# Reshaping a nanobody against a Verrucomicrobiota response regulatory domain

The starting design is a 120-residue nanobody (VHH) that has no well-defined placement on its target, a response regulatory domain-containing protein from a Verrucomicrobiota bacterium. The target sequence may represent just one domain of that protein.

Target sequence: MSDHILVVDDEAPTRELLSIYFKRRGCTVSTASTGADALRLVNELPIHLVILDINLGEKASGLDLLEPIKKSRPNVPIILFSGIGLDEKTLQEARQKGAVGYLNKTQPLDQMWAEVQRALHV

Starting nanobody: EVQLVESGGGLVQPGGSLRLSCTTSTSFTSFMLAGWYRQAPGKQRELVASILSDDGTSYADSMKGRFTISRDNARNTVFLEMNNLTTEDTAVYYCNAVFSGQGGKNLSYWGQGTQVTVSS

Predicted structure:
Amino acid sequence: MSDHILVVDDEAPTRELLSIYFKRRGCTVSTASTGADALRLVNELPIHLVILDINLGEKASGLDLLEPIKKSRPNVPIILFSGIGLDEKTLQEARQKGAVGYLNKTQPLDQMWAEVQRALHV
Amino acid sequence: EVQLVESGGGLVQPGGSLRLSCTTSTSFTSFMLAGWYRQAPGKQRELVASILSDDGTSYADSMKGRFTISRDNARNTVFLEMNNLTTEDTAVYYCNAVFSGQGGKNLSYWGQGTQVTVSS
Repeated sequence: MSDHILVVDDEAPTRELLSIYFKRRGCTVSTASTGADALRLVNELPIHLVILDINLGEKASGLDLLEPIKKSRPNVPIILFSGIGLDEKTLQEARQKGAVGYLNKTQPLDQMWAEVQRALHV
Repeated sequence: EVQLVESGGGLVQPGGSLRLSCTTSTSFTSFMLAGWYRQAPGKQRELVASILSDDGTSYADSMKGRFTISRDNARNTVFLEMNNLTTEDTAVYYCNAVFSGQGGKNLSYWGQGTQVTVSS
């Protein structure tokens, strides 16, 4: 049985990049473009890890999804994903809401994979 | 800013073939993913095919064996070969490329699109 990763990002090319990459690593991958779809999938599918973009469009922040996801699935690790650096206040908020890690979108994919493996197996 | 320019669209009869080209204004040295998307009238834009920096490819299920994505790094160009076209393939085709960006940001760029019309 492979690990099942949910990728939440509002940009289709990013979802495609991560989907291909993680599938090549032996994962099952589901994608969501909205917070509503992300919550639905977390409740419907055996998700083992969530990669969650902080910026989900003009009205939505991934930070607002941390608490609902953790309430639904307390044992599923959530890694935040951002195109910009996060200031210390935002990082503290993310930890308090249950995020277990964060990634910069510009990092090499192998570094991203290492963080995913750490979150899945620690 | 990176510019992507699509070409090769046009009018073709059912069963025909077209080759789309997408040329980028920058080197593929920071290239992570390139892809072709399409948008038919009244529909949302959908993935057609994608190619990674290591030439790994992926295709939407409906393109099964009819479409081939490839690239030529020396010309900074990504191609989509489309064979056995049907009227359901009529759409504007867009290329997208994801590059490693400045300031800790991945940058996704879209072309302006090229029209493919399949009609008898």

All structures and outcomes here are computed predictions, plausible but not checked by experiment. Numbering runs sequentially along each chain rather than by an antibody scheme. Every substitution is in the nanobody, and each mutant is built on and compared with the running best.

## 1. p.Asp54Glu

This CDR2 substitution is predicted to be tolerated, with essentially no change. Glutamate keeps the negative charge and adds one methylene of reach, but finds no consistent partner on the target. The starting design remains the running best.

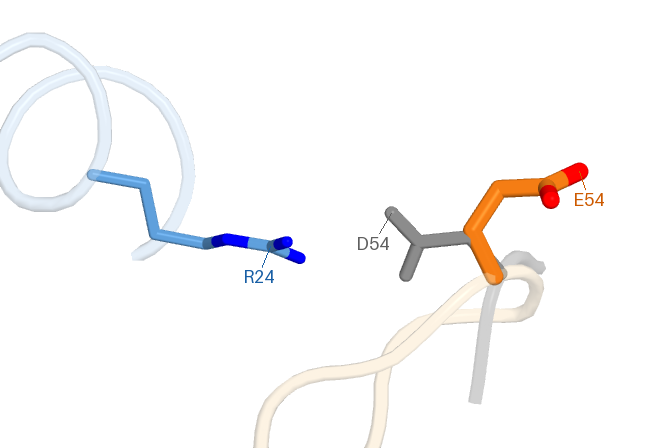
Close-up of p.Asp54Glu with target Arg24, showing the old side chain in gray, the new one in orange and the target residue in blue. These views use one predicted model apiece and draw its polar contacts as dashes; a bond that most other predictions lack is treated as absent in the text.

## 2. p.Leu107Tyr

Tyrosine at this CDR3 position is predicted to be advantageous. The nanobody now has a defined placement, yet Tyr107 itself makes no consistent target contact, so direct interactions do not explain the gain. This mutant becomes the running best.

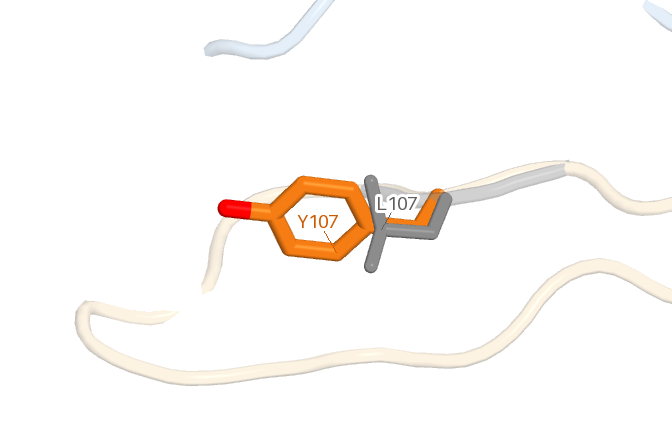
The p.Leu107Tyr site, with the old nanobody laid onto the new pose and no target residue close enough to draw.

## 3. p.Leu33Glu

This CDR1 change is predicted to be severely damaging. Leu33 rests against Glu16 and Leu17 on a target helix, and with glutamate there the nanobody has no reliable placement. A carboxylate is probably costly to bury beside a leucine, and would also face the negative charge of target Glu16. Leu33 stays.

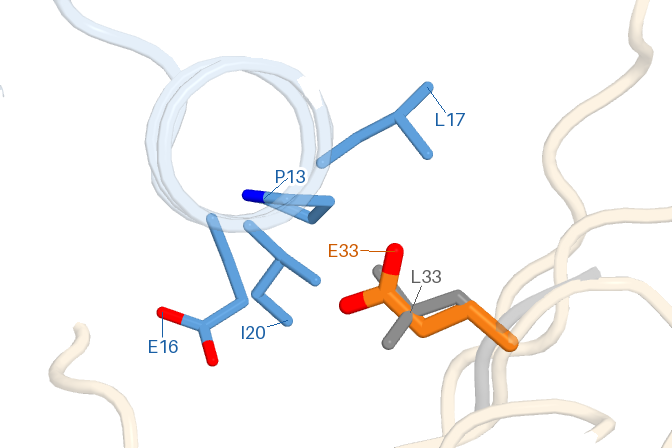
The p.Leu33Glu mutant laid onto the earlier pose, with target Pro13, Glu16, Leu17 and Ile20.

## 4. p.Leu52Tyr/p.Ser108Gln

Together, these substitutions are predicted to be highly damaging. In the running best, CDR2 Leu52 lies against target Ile20, while CDR3 Ser108 only grazes target Pro13. The mutant no longer docks convincingly. A rigid aromatic ring may fit beside target Ile20 less well than leucine, but either change could be responsible, and neither is kept.

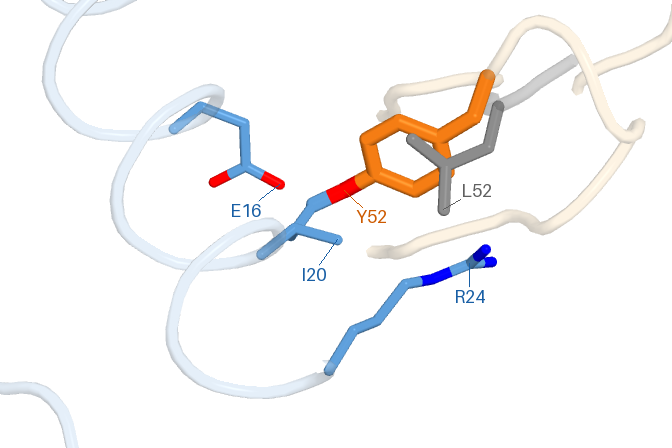
Close-up of p.Leu52Tyr with target Glu16, Ile20 and Arg24.

## 5. p.Asn106Ala

Alanine at this CDR3 site is predicted to be severely damaging. Nanobody Asn106 shares a main-chain hydrogen bond with target Thr106 and also bonds to the backbone of target Gln107. Alanine could keep the first but has no side-chain amide for the second. The placement becomes uncertain, suggesting that the design at this stage relies on that tether. Asn106 is retained.

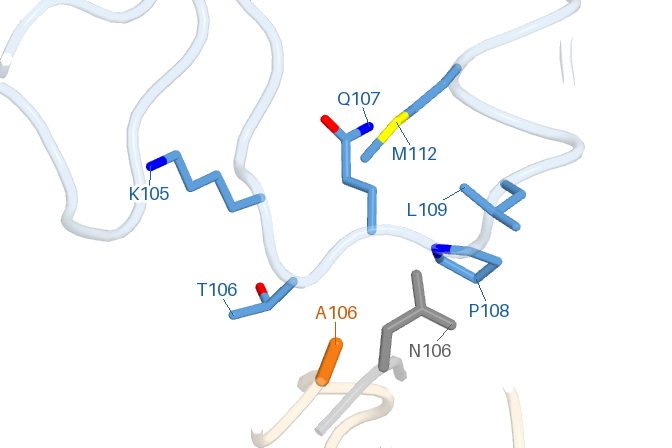
Close-up of p.Asn106Ala with target residues including Lys105, Thr106, Gln107 and Pro108.

## 6. p.Ser50Gly

The prediction for this CDR2 mutant is damaging. Ser50 sits against target Glu16 and hydrogen-bonds to it, a natural pairing of hydroxyl and carboxylate. Glycine removes that donor and loosens the backbone, either of which could explain why the complex loses definition. Ser50 stays.

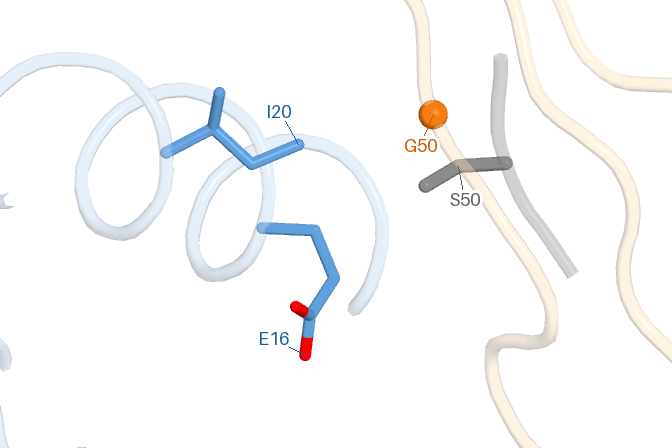
The p.Ser50Gly site with target Glu16 and Ile20.

## 7. p.Ser50Lys/p.Asn96Leu

This pair is predicted to be strongly damaging. It replaces both Ser50, the partner of target Glu16, and CDR3 Asn96, which leans on target Pro13, and no dependable arrangement remains. Lysine complements glutamate in charge, but may be too long for a space that suits serine. The leucine could also contribute, and both are discarded.

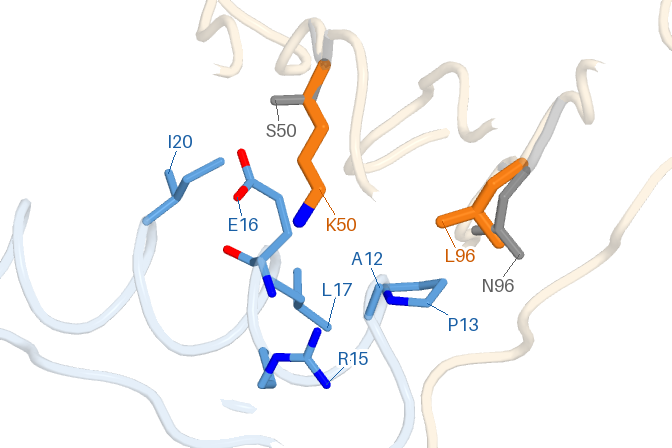
The p.Ser50Lys/p.Asn96Leu mutant laid onto the earlier pose, with target residues including Ala12, Pro13, Arg15 and Glu16.

## 8. p.Leu33Tyr/p.Gly104Ile

These two enlargements are predicted to be damaging. Beforehand, Leu33 fits against target Glu16 and Leu17, and CDR3 Gly104 brushes target Pro108. Afterwards, the nanobody has no clear position. Tyrosine may crowd the helix, or isoleucine may forbid a loop shape that glycine allows. The running best is unchanged.

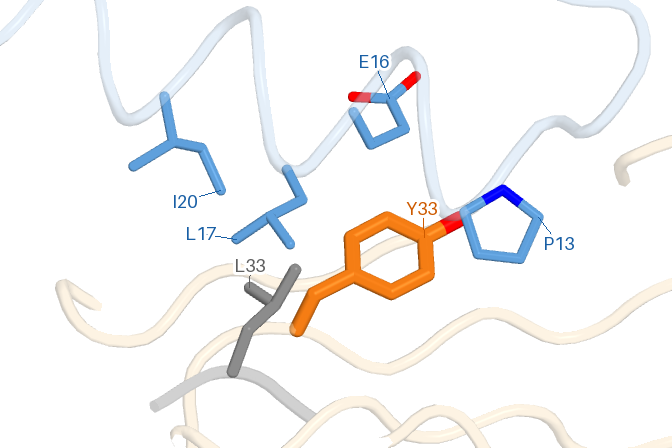
Close-up of p.Leu33Tyr with target Pro13, Glu16, Leu17 and Ile20.

## 9. p.Thr29Phe

Phenylalanine at this CDR1 position is predicted to be damaging. Thr29 has no persistent target contact, yet the mutant cannot be placed reliably. The contacts offer no explanation, although an effect on loop shape is possible. Thr29 is kept.

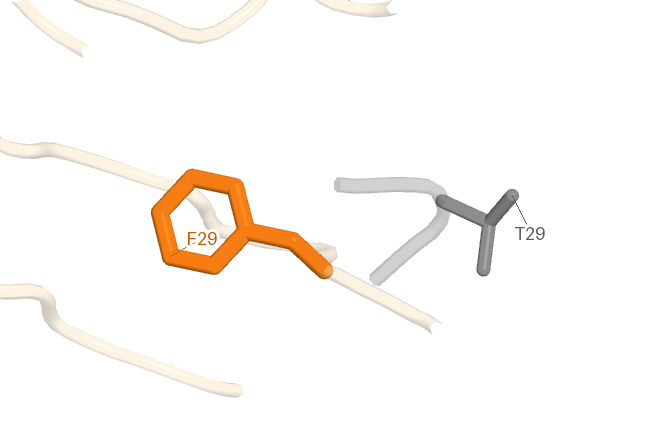
The p.Thr29Phe mutant laid onto the earlier pose, with no target residue near enough to draw.

## 10. p.Ser108Leu

A damaging effect is predicted for this CDR3 substitution. Ser108 makes only glancing contact with target Pro13, and the larger, nonpolar leucine leaves the docking uncertain. It may be hard to accommodate in the current arrangement, though so slight a contact says little about why. The running best keeps serine.

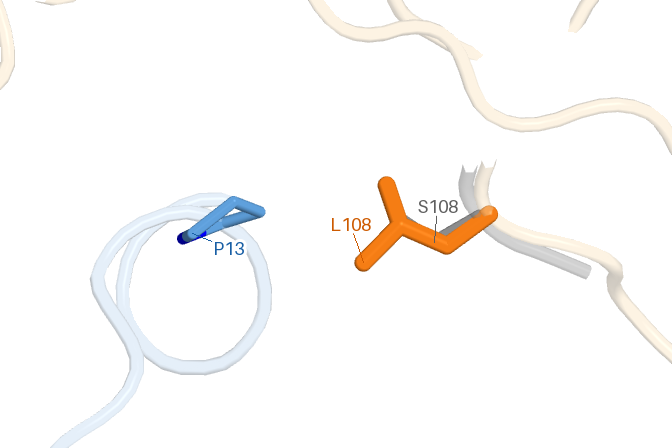
The p.Ser108Leu mutant laid onto the earlier pose, with target Pro13.

## 11. p.Leu52Gly

Removing this CDR2 side chain is predicted to be damaging. Leu52 covers target Ile20, whereas glycine has nothing to cover it with, and the nanobody loses its settled position. This single change suggests that nonpolar contact here matters, although added backbone flexibility may play a part. Glycine is not carried forward.

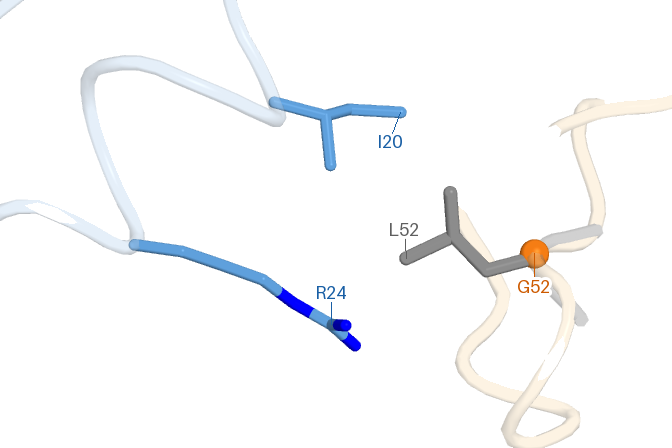
The p.Leu52Gly mutant laid onto the earlier pose, with target Ile20 and Arg24.

## 12. p.Gly56Tyr/p.Ser58Asn

This CDR2 pair is predicted to be advantageous. Gly56 only skims target Arg24, and Ser58 scarcely reaches target Glu16. In their place, Tyr56 lies against target Ile20 and Arg24, while Asn58 hydrogen-bonds to target Glu16 and also contacts Ile20. The ring plausibly covers exposed hydrocarbon while the amide gives the carboxylate another donor, but their contributions cannot be separated.

The nanobody also shifts. Its Met32 leaves target Leu109, and its Asn106 loses both hydrogen bonds to the target loop, so that tether appears dispensable in the new arrangement. Both substitutions enter the running best.

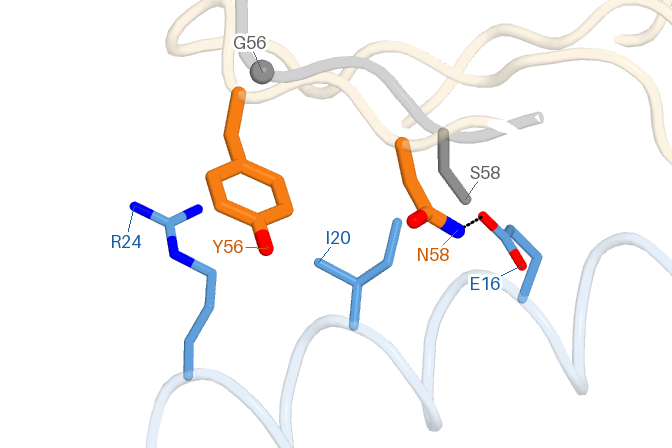
Close-up of p.Gly56Tyr/p.Ser58Asn with target Glu16, Ile20 and Arg24.

## 13. p.Phe99Ser

Serine at this CDR3 position is predicted to be advantageous. Neither the old nor the new residue consistently touches the target. Elsewhere, however, nanobody Met32 regains target Leu109 and nanobody Tyr107 settles against target Thr14. The benefit is probably indirect, perhaps because removing a bulky ring lets the loops adjust. Ser99 is carried forward.

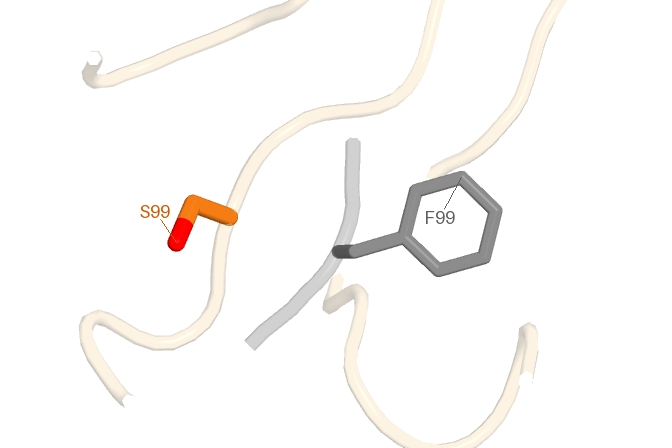
The p.Phe99Ser site, with no target residue close enough to draw.

## 14. p.Leu33Asn/p.Tyr56Trp

The combination is predicted to be severely damaging. It alters Leu33, against target Glu16 and Leu17, and Tyr56, against target Ile20 and Arg24, leaving no credible placement. Asparagine is probably too polar for the first site, and tryptophan may be too large for the second. All three mutants that replace Leu33 fare badly, though only p.Leu33Glu isolates the position. Neither change is kept.

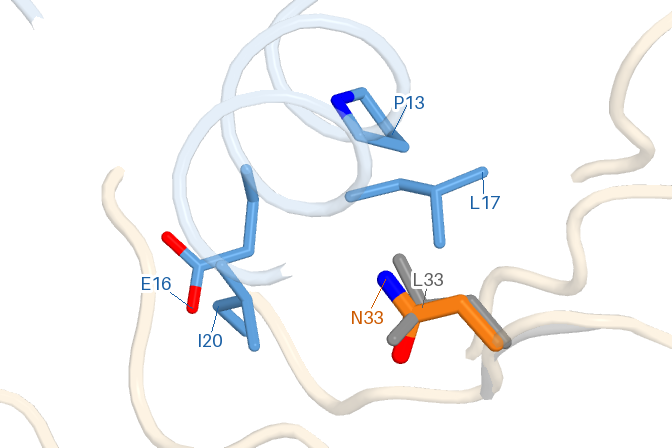
Close-up of p.Leu33Asn with target Pro13, Glu16, Leu17 and Ile20.

## 15. p.Leu52Lys/p.Tyr107Ser

Here the predicted effect is highly damaging. Leu52 now contacts target Ile20 and Arg24, and lysine brings a second positive charge close to that arginine. Tyr107 rests on target Thr14 and Lys105, while serine holds on to neither. The nanobody moves, and its Met32 loses target Leu109. Repulsion and lost packing probably combine, and the running best stands.

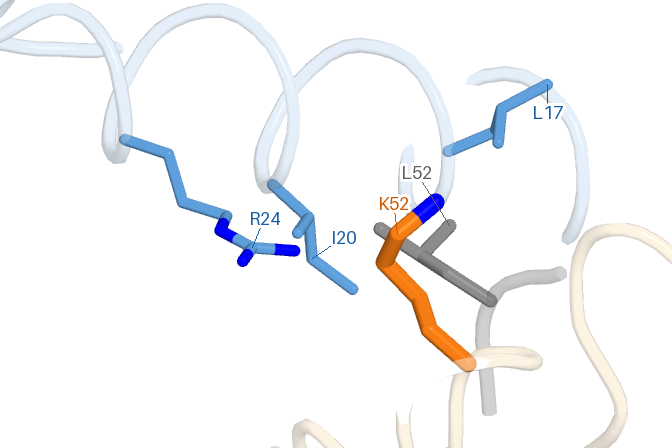
The p.Leu52Lys site with target Leu17, Ile20 and Arg24.

## 16. p.Leu52Met/p.Ser108Leu

These substitutions are jointly predicted to be advantageous. Where Leu52 touches target Ile20 and Arg24, Met52 touches target Leu17 and Ile20, a nonpolar pair that should suit its flexible side chain. Ser108 has no consistent contact at this stage, whereas Leu108 lies against target Glu11, presumably along its methylenes.

On its own, p.Ser108Leu is predicted to be damaging in mutant 10. The intervening changes may have made room for it, or Met52 may outweigh a continuing cost. Both substitutions join the running best.

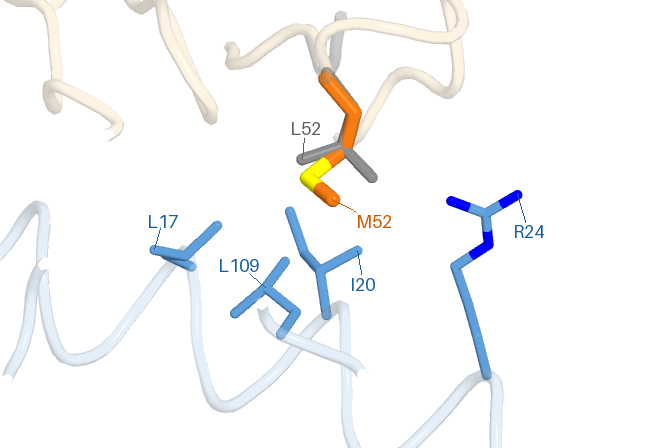
Close-up of p.Leu52Met with target Leu17, Ile20, Arg24 and Leu109.

## 17. p.Ser50Phe/p.Gly101Glu

This mutant is predicted to be severely damaging. Ser50 hydrogen-bonds to target Glu16 and CDR3 Gly101 just grazes target Thr106, and replacing both leaves the complex ill-defined. Phenylalanine adds bulk without a donor, so the result fits the preference for a small polar residue suggested by the glycine and lysine mutants. Glu101 may share the blame, and both changes are dropped.

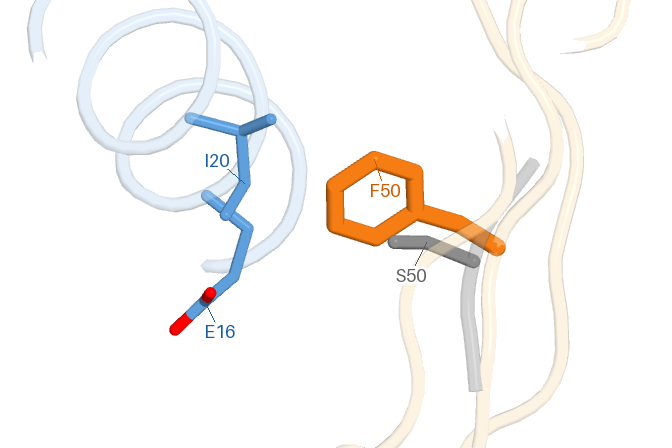
The p.Ser50Phe site with target Glu16 and Ile20.

## The final design and what this target favors

The overall best is mutant 16, which carries p.Leu52Met/p.Gly56Tyr/p.Ser58Asn/p.Phe99Ser/p.Leu107Tyr/p.Ser108Leu. It is predicted to be far better than the start, with a confidently modelled interface.

Final nanobody: EVQLVESGGGLVQPGGSLRLSCTTSTSFTSFMLAGWYRQAPGKQRELVASIMSDDYTNYADSMKGRFTISRDNARNTVFLEMNNLTTEDTAVYYCNAVSSGQGGKNYLYWGQGTQVTVSS

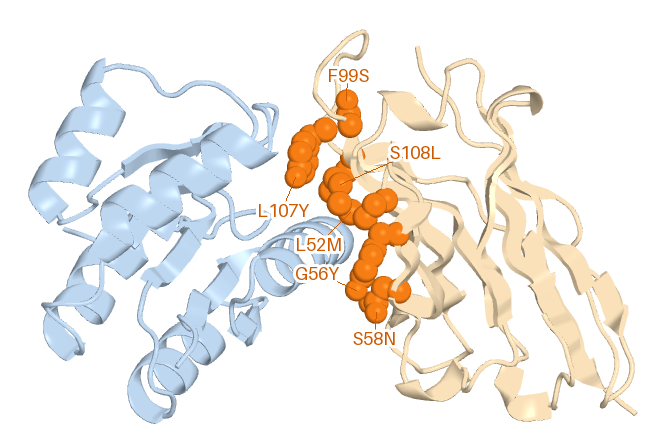
The whole final complex, with the target in pale blue, the nanobody in pale orange and side chains that differ from the start as orange spheres.

The predictions favor a binder that covers the target's helical face from Ala12 to Arg24. At its center, target Leu17 and Ile20 suit nonpolar side chains, supplied by nanobody Met32, Leu33 and Met52 and the ring of Tyr56. Met32 also reaches target Leu109.

The target's charged residues take polar partners. Target Glu16 accepts hydrogen bonds from compact, neutral Ser50 and Asn58 of the nanobody, with framework Leu47 alongside, and target Arg24 forms a salt bridge with nanobody Asp54. Near the start of the helix, target Pro13 is surrounded by framework aromatics Tyr37 and Trp110 and CDR3 Asn96 and Val98. Nanobody Tyr107 extends the packing to target Thr14 and Lys105, and Leu108 extends it to target Glu11. Many of these roles rest on modelled contacts rather than isolated substitutions.

On the nanobody, the predictions favor leucine at 33, serine at 50, a flexible nonpolar residue at 52, tyrosine at 107 and serine over phenylalanine at 99. They argue against a negative charge at 33 and glycine at 50 or 52. Less directly, the paired mutants warn against bulk at 50 and a positive charge beside target Arg24. Positions with little or no contact also deserve care, since changes there can move the prediction either way.